The binder covers a surface of a putative endonuclease from Alphaproteobacteria where helices, a strand and adjoining loops present nonpolar side chains among charged ones.

Target sequence: MAGYTYIITNRKNGALYTGVTSEMSRRALEHRDGAGSKFAAKYGLYRLVYVEFHDEIDNAILREKRIKKWRRAWKIALIEESNPNWRDLFYELNC

Starting binder sequence: SEEEKEELLSGIEDLYKEQQKDLKELEKQLEKAKGGSSKIRERLKTKIEETKAFMEILENSYKSKKSQ

Backbone model:
Amino acid sequence: MAGYTYIITNRKNGALYTGVTSEMSRRALEHRDGAGSKFAAKYGLYRLVYVEFHDEIDNAILREKRIKKWRRAWKIALIEESNPNWRDLFYELNC
Amino acid sequence: SEEEKEELLSGIEDLYKEQQKDLKELEKQLEKAKGGSSKIRERLKTKIEETKAFMEILENSYKSKKSQ
Repeated sequence: MAGYTYIITNRKNGALYTGVTSEMSRRALEHRDGAGSKFAAKYGLYRLVYVEFHDEIDNAILREKRIKKWRRAWKIALIEESNPNWRDLFYELNC
Repeated sequence: SEEEKEELLSGIEDLYKEQQKDLKELEKQLEKAKGGSSKIRERLKTKIEETKAFMEILENSYKSKKSQ
């Protein structure tokens, strides 16, 4: 089954949370409702600034584990490669 | 590699535990929705079933990778 590795934040250059899910739209809504993770809810993280699709969920899981260990600067570079203005990608998931 | 396999198994386990937490919260919400909107209760039931199905997929993936 497919999977998604993603990053959410509270603002440009804000706190970052890396996650993995099988259902990106539902997971993004959970975060926006404060029902995602305790860390994300505590800091109001819900702006979806990075999404990476994988044909196999195992690859998304591995990617998430690796990105979580990255230096902050590397996570920012990853985000800005595809989303330099840190747009909220939530509104693009259904397009 | 064995290192990549262990990393994946750890990741599957972490995601499974996350789903367990979500399931418990959804079940609590469904109990609190007793006597409420039928539409809200059905959405919660659907989310619960989807969460259980995903947990089963994660469990099967874990077993399969561990036996490699």

All structures and binding changes here are computed rather than measured.

In the starting design, which is the initial reference, the binder's first helix lays Leu8 and Leu15 against a target patch that includes Val20, Ile61 and Leu62, while its acidic residues pair with target Arg27, Lys65 and Arg66. The second helix reaches target Met1, Ser22, Arg26 and Asp58.

## Glu50Asp

Against the target, the Glu50Asp variant is predicted to perform far worse than the reference. Glu50, in the binder's second helix, forms a salt bridge with target Arg26. Aspartate keeps the charge but is one methylene shorter, and the variant cannot be placed reliably, suggesting that reach matters.

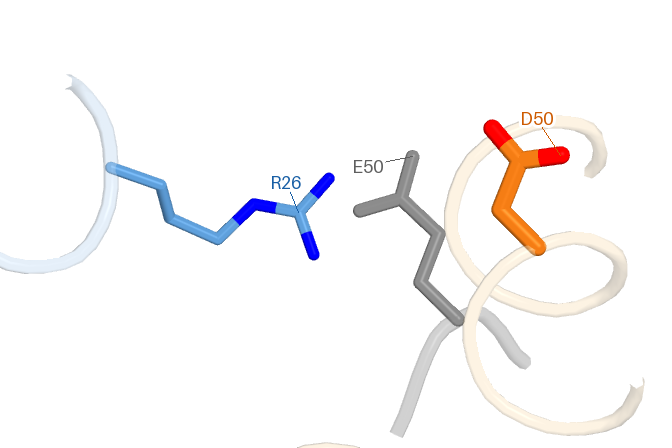
Glu50Asp beside target Arg26, with the old side chain gray, the new one orange and target residues blue. Throughout, dashed lines are the polar contacts of just the one model drawn; only those that persist from model to model count as bonds in the text.

## Ser61Lys

With Ser61Lys, the binder is expected to bind more strongly than the reference. In the second helix, serine's hydrogen bond to target Asp58 gives way to a salt bridge, and the lysine also rests against target Ile57. Together these apparently outweigh the loss of binder Lys65's bridge to Asp58. This variant becomes the reference.

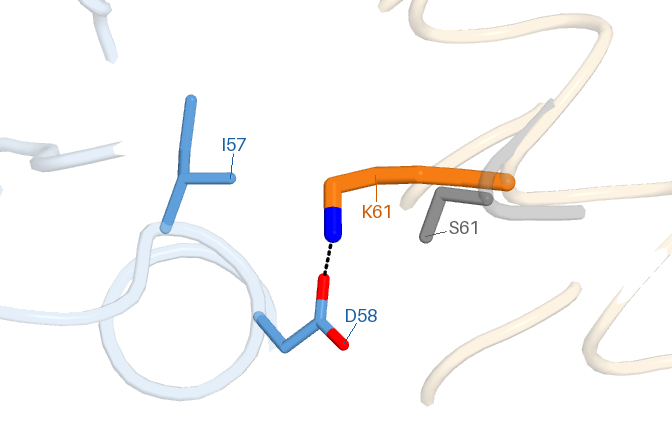
Ser61Lys with target Ile57 and Asp58.

## Asp22His and Leu58Ser

Combining Asp22His with Leu58Ser produces tighter predicted binding. Binder Asp22, in the first helix, pairs with target Arg27 but lies near the like-charged Glu30; histidine instead leans on target Arg26. In the second helix, Leu58 has no stable contact, and serine only grazes target Met1.

The binder shifts: its Glu3 and Glu7 gain bridges to target Lys69, Glu7 moves its packing from target Leu62 and Arg66 to Lys65, and Ser10 loses its hydrogen bond to that lysine. Relief of repulsion may contribute, but neither mutation can be credited alone. Both carry forward.

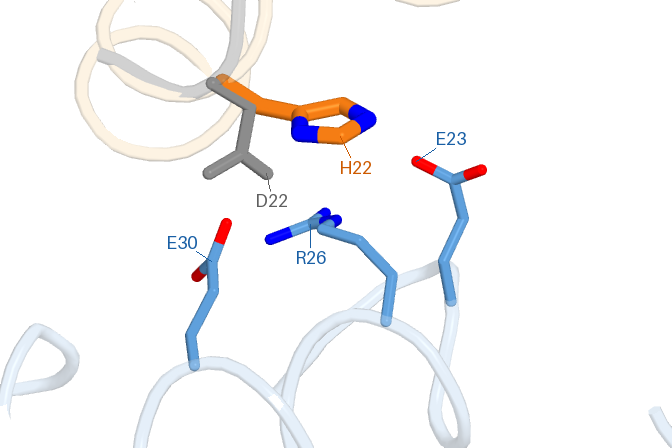
Asp22His with target Glu23, Arg26 and Glu30, the old binder superimposed on the new pose.

## Leu15Gln

The Leu15Gln variant fares far worse than the reference in the prediction. Binder Leu15, midway along the first helix, sits against target Thr21 and Ile57. With glutamine no dependable binding mode emerges, plausibly because burying a polar amide here is costly.

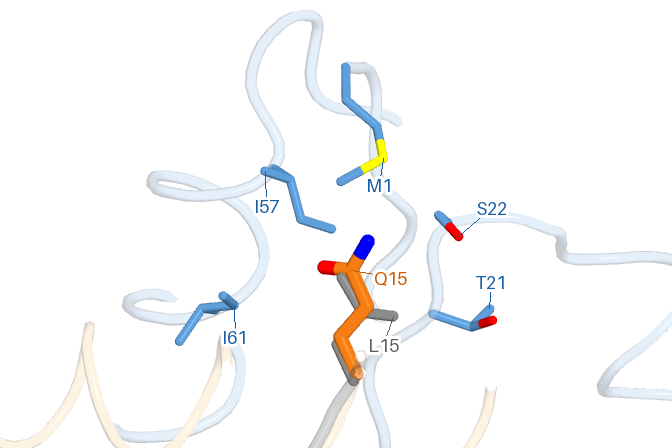
Leu15Gln, overlaid on the earlier pose, with target Thr21, Ser22, Ile57 and Ile61.

## His22Glu

The binder carrying His22Glu is computed to bind much more weakly. Glutamate, like histidine, touches target Arg26, but binder Glu18 loses its packing and salt bridge with that arginine and its hydrogen bond to target Thr21. A second carboxylate one helical turn away may disturb Glu18's network.

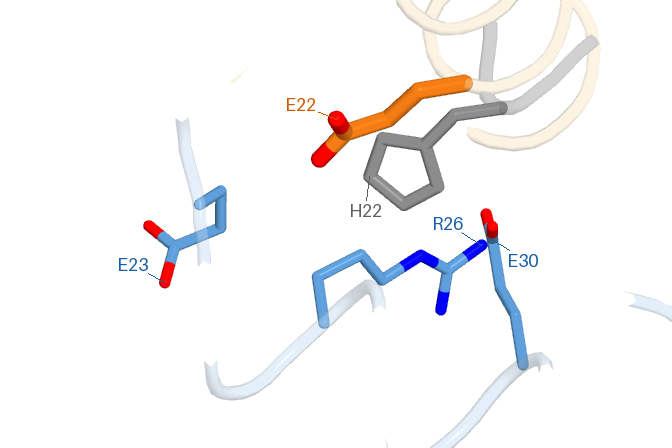
His22Glu with target Glu23, Arg26 and Glu30.

## Glu18Pro

Relative to the reference, Glu18Pro gives far looser modelled binding. Binder Glu18 hydrogen-bonds to target Thr21 and lies against Arg26 and Arg27, forming salt bridges with both. Proline removes the carboxylate and tends to distort a helix; either effect could explain why no convincing complex is found.

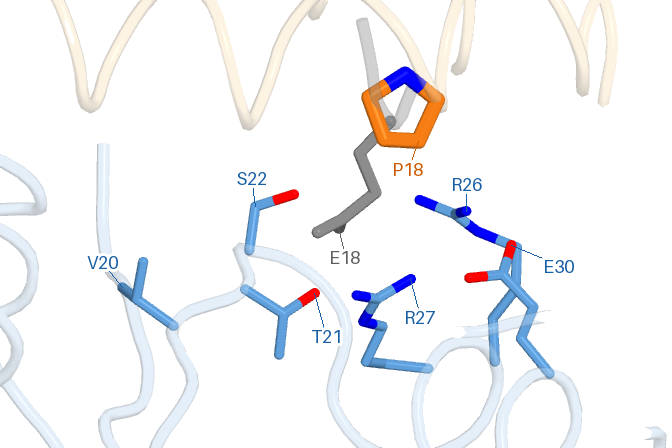
Glu18Pro with target Thr21, Arg26 and Arg27.

## Glu18Asp

The Glu18Asp variant is predicted to perform worse than the reference. Of glutamate's contacts, only the salt bridge to target Arg27 survives, and binder Leu15 also loses touch with target Thr21. The shorter acid seems unable to serve several partners at once.

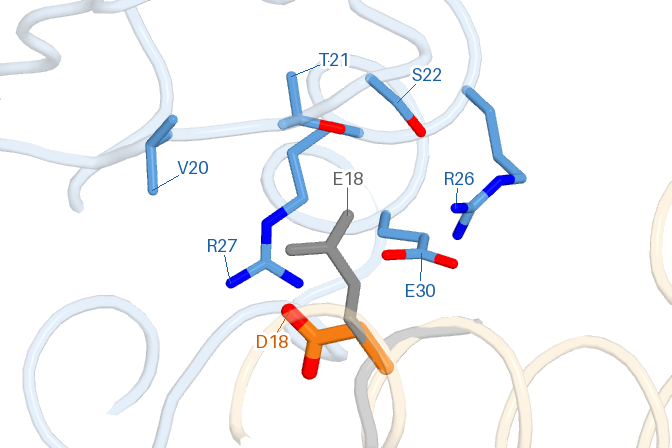
Glu18Asp with target Thr21, Arg26 and Arg27.

## Gly11Phe and Gln19Val

With Gly11Phe and Gln19Val, expected binding is much weaker. In the first helix, Gly11 just brushes target Ile61 and Lys65, as Gln19 does target Met1 and Ser22. The variant has no well-defined placement. The ring may crowd the interface, or valine may weaken the helix, but their effects cannot be separated.

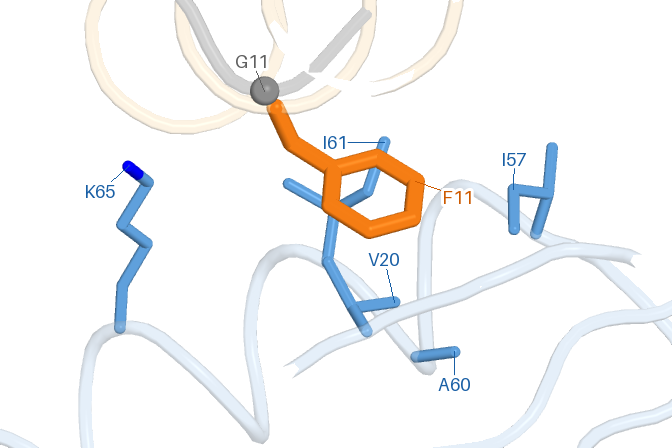
Gly11Phe, overlaid on the earlier pose, with target Val20, Ile61 and Lys65.

## Phe54Leu

Phe54Leu produces tighter computed binding than the reference. At this second-helix position, both side chains lie against target Met1 and Glu23, so the contacts do not explain the gain. The smaller leucine may simply fit more comfortably. This variant is the new reference.

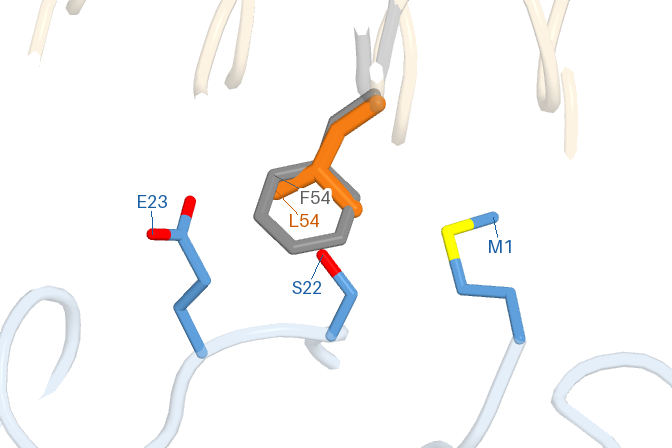
Phe54Leu with target Met1, Ser22 and Glu23.

## Glu3Asp

The Glu3Asp variant is predicted to perform about on par with the reference. Near the binder's amino terminus, Glu3 pairs with target Lys69, whereas aspartate makes no lasting contact. This peripheral bridge apparently adds little. The reference keeps glutamate.

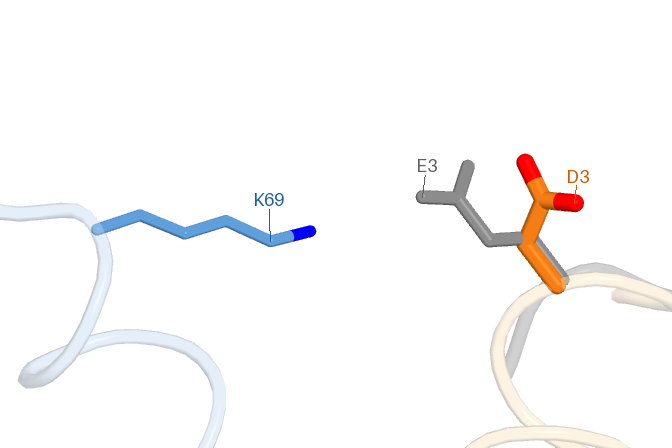
Glu3Asp with target Lys69.

## Leu15Arg

The Leu15Arg binder is modelled as binding far more weakly. Leucine nestles among target Thr21, Ser22 and Ile57, while arginine leaves the binder's position uncertain. A long, charged side chain probably suits this close packing poorly.

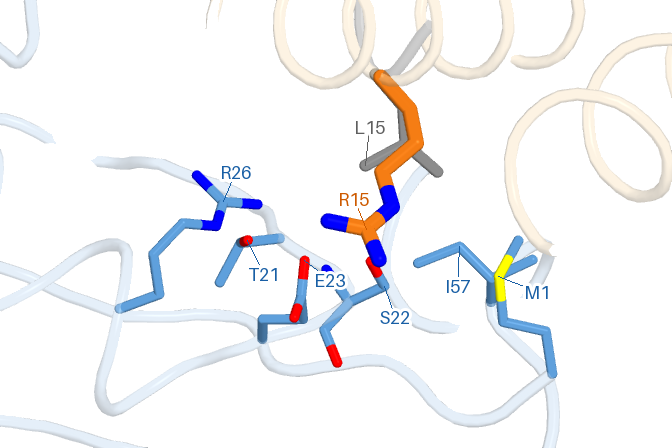
Leu15Arg, overlaid on the earlier pose, with target Thr21, Ser22, Arg26 and Ile57.

## His22Lys

His22Lys leads to much looser predicted binding. Lysine preserves the contact with target Arg26 and adds packing and a salt bridge with target Glu23. Binder Glu25 also pairs with Arg26, though it approaches the like-charged target Glu30. Meanwhile binder Leu15 loses its packing against target Thr21 and Ile57, and binder Glu18 its packing against Arg26. The new ion pairs seem not to repay these losses.

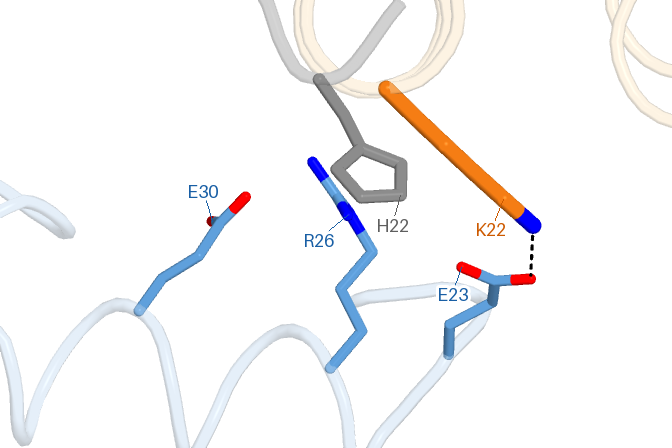
His22Lys with target Glu23, Arg26 and Glu30.

## Ser10Glu and Leu54Phe

The variant combining Ser10Glu and Leu54Phe is computed to perform worse than the reference. In the first helix, serine's marginal contact with target Lys65 becomes a salt bridge, while binder position 54 still meets target Met1 and Glu23. Undoing the favorable Phe54Leu mutation probably contributes to the decline; the effect of Ser10Glu alone is unresolved.

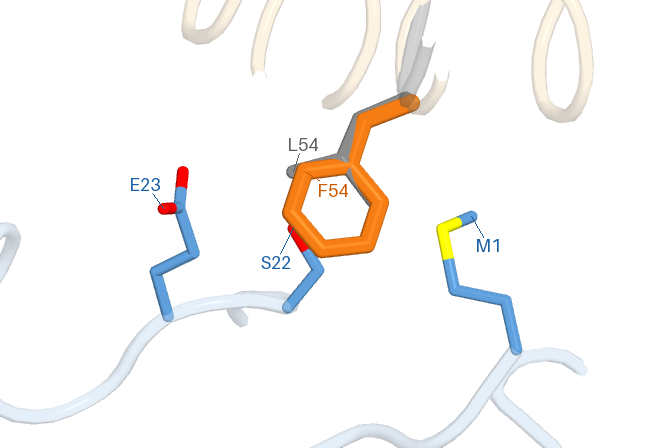
Leu54Phe with target Met1, Ser22 and Glu23.

## Leu15Phe

With Leu15Phe, the binder is expected to bind much more weakly. The ring retains leucine's partners and adds target Met1, and binder Asp14 gains a bridge to target Lys65. However, the binder loses Glu18's hydrogen bond to target Thr21, Glu7's packing on target Lys65 and Glu3's bridge to target Lys69. The added bulk may unseat the helix.

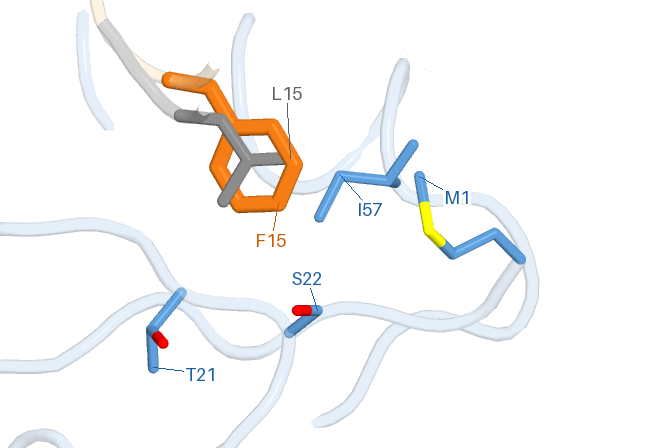
Leu15Phe with target Met1, Thr21, Ser22 and Ile57.

## Gly11Val and Glu18Asp

Together, Gly11Val and Glu18Asp give far looser modelled binding. Valine settles against target Ile61, which glycine hardly reaches. Aspartate keeps only the bridge to target Arg26 and sits near the target's acidic Glu23 and Glu30.

Binder His22 gains a hydrogen bond to Arg26, and binder Lys65 a bridge to target Asp58, but the bridges to target Lys69 disappear, as does binder Lys21's hydrogen bond to the target Ala35 backbone. Glu18Asp is unfavorable alone, and valine may compound the loss.

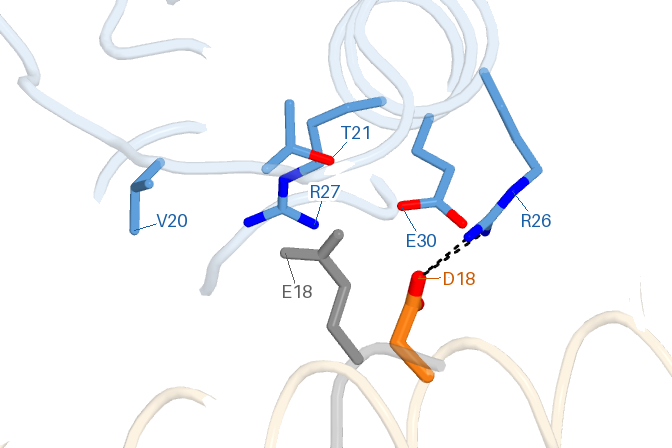
Glu18Asp with target Thr21, Arg26, Arg27 and Glu30.

## Glu4Met

The Glu4Met variant roughly matches the reference in predicted performance. Early in the first helix, either side chain rests on target Leu62, suggesting that this contact needs no charge. The mutation is not retained.

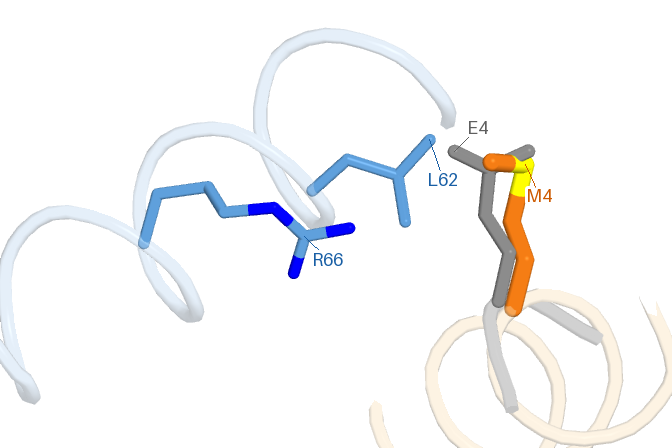
Glu4Met with target Leu62 and Arg66.

## The resulting design

The best design carries Asp22His, Phe54Leu, Leu58Ser and Ser61Lys. Its interface is modelled with confidence, and its predicted binding is far better than that of the start.

Final binder sequence: SEEEKEELLSGIEDLYKEQQKHLKELEKQLEKAKGGSSKIRERLKTKIEETKALMEISENKYKSKKSQ

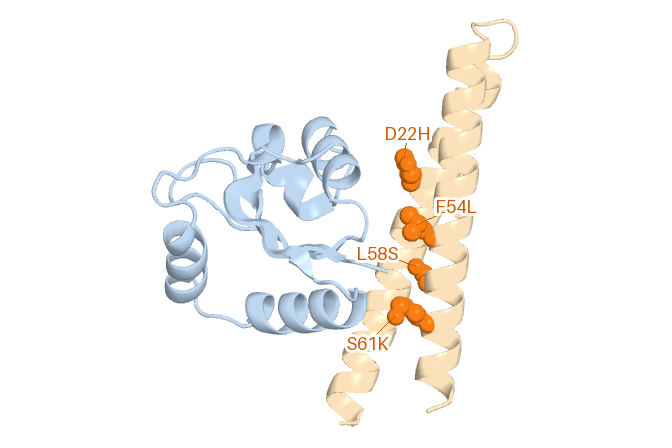
The final complex, with the target pale blue, the binder pale orange and side chains that differ from the start as orange spheres.

The predictions favor a first helix anchored by Leu15 and Glu18: a medium-sized aliphatic side chain against target Thr21, Ser22 and Ile57, and an acid long enough to engage target Thr21, Arg26 and Arg27 together. Beside them, binder position 22 does better with histidine than with glutamate or lysine. Binder Leu8, never varied, covers target Ile61 and Leu62, while positions 3 and 4 tolerate the substitutions tried.

On the second helix, they favor leucine at 54, against target Met1 and Glu23, and lysine at 61, which lies on target Ile57 and pairs with target Glu56 and Asp58. They argue against polar, charged or aromatic replacements for binder Leu15, against proline or aspartate at 18, and against shortening Glu50, at least in the starting design. Enlarging Gly11 also looks risky, although it is tested only alongside other mutations. Above all, they disfavor new contacts gained at the expense of those made by Leu15 and Glu18.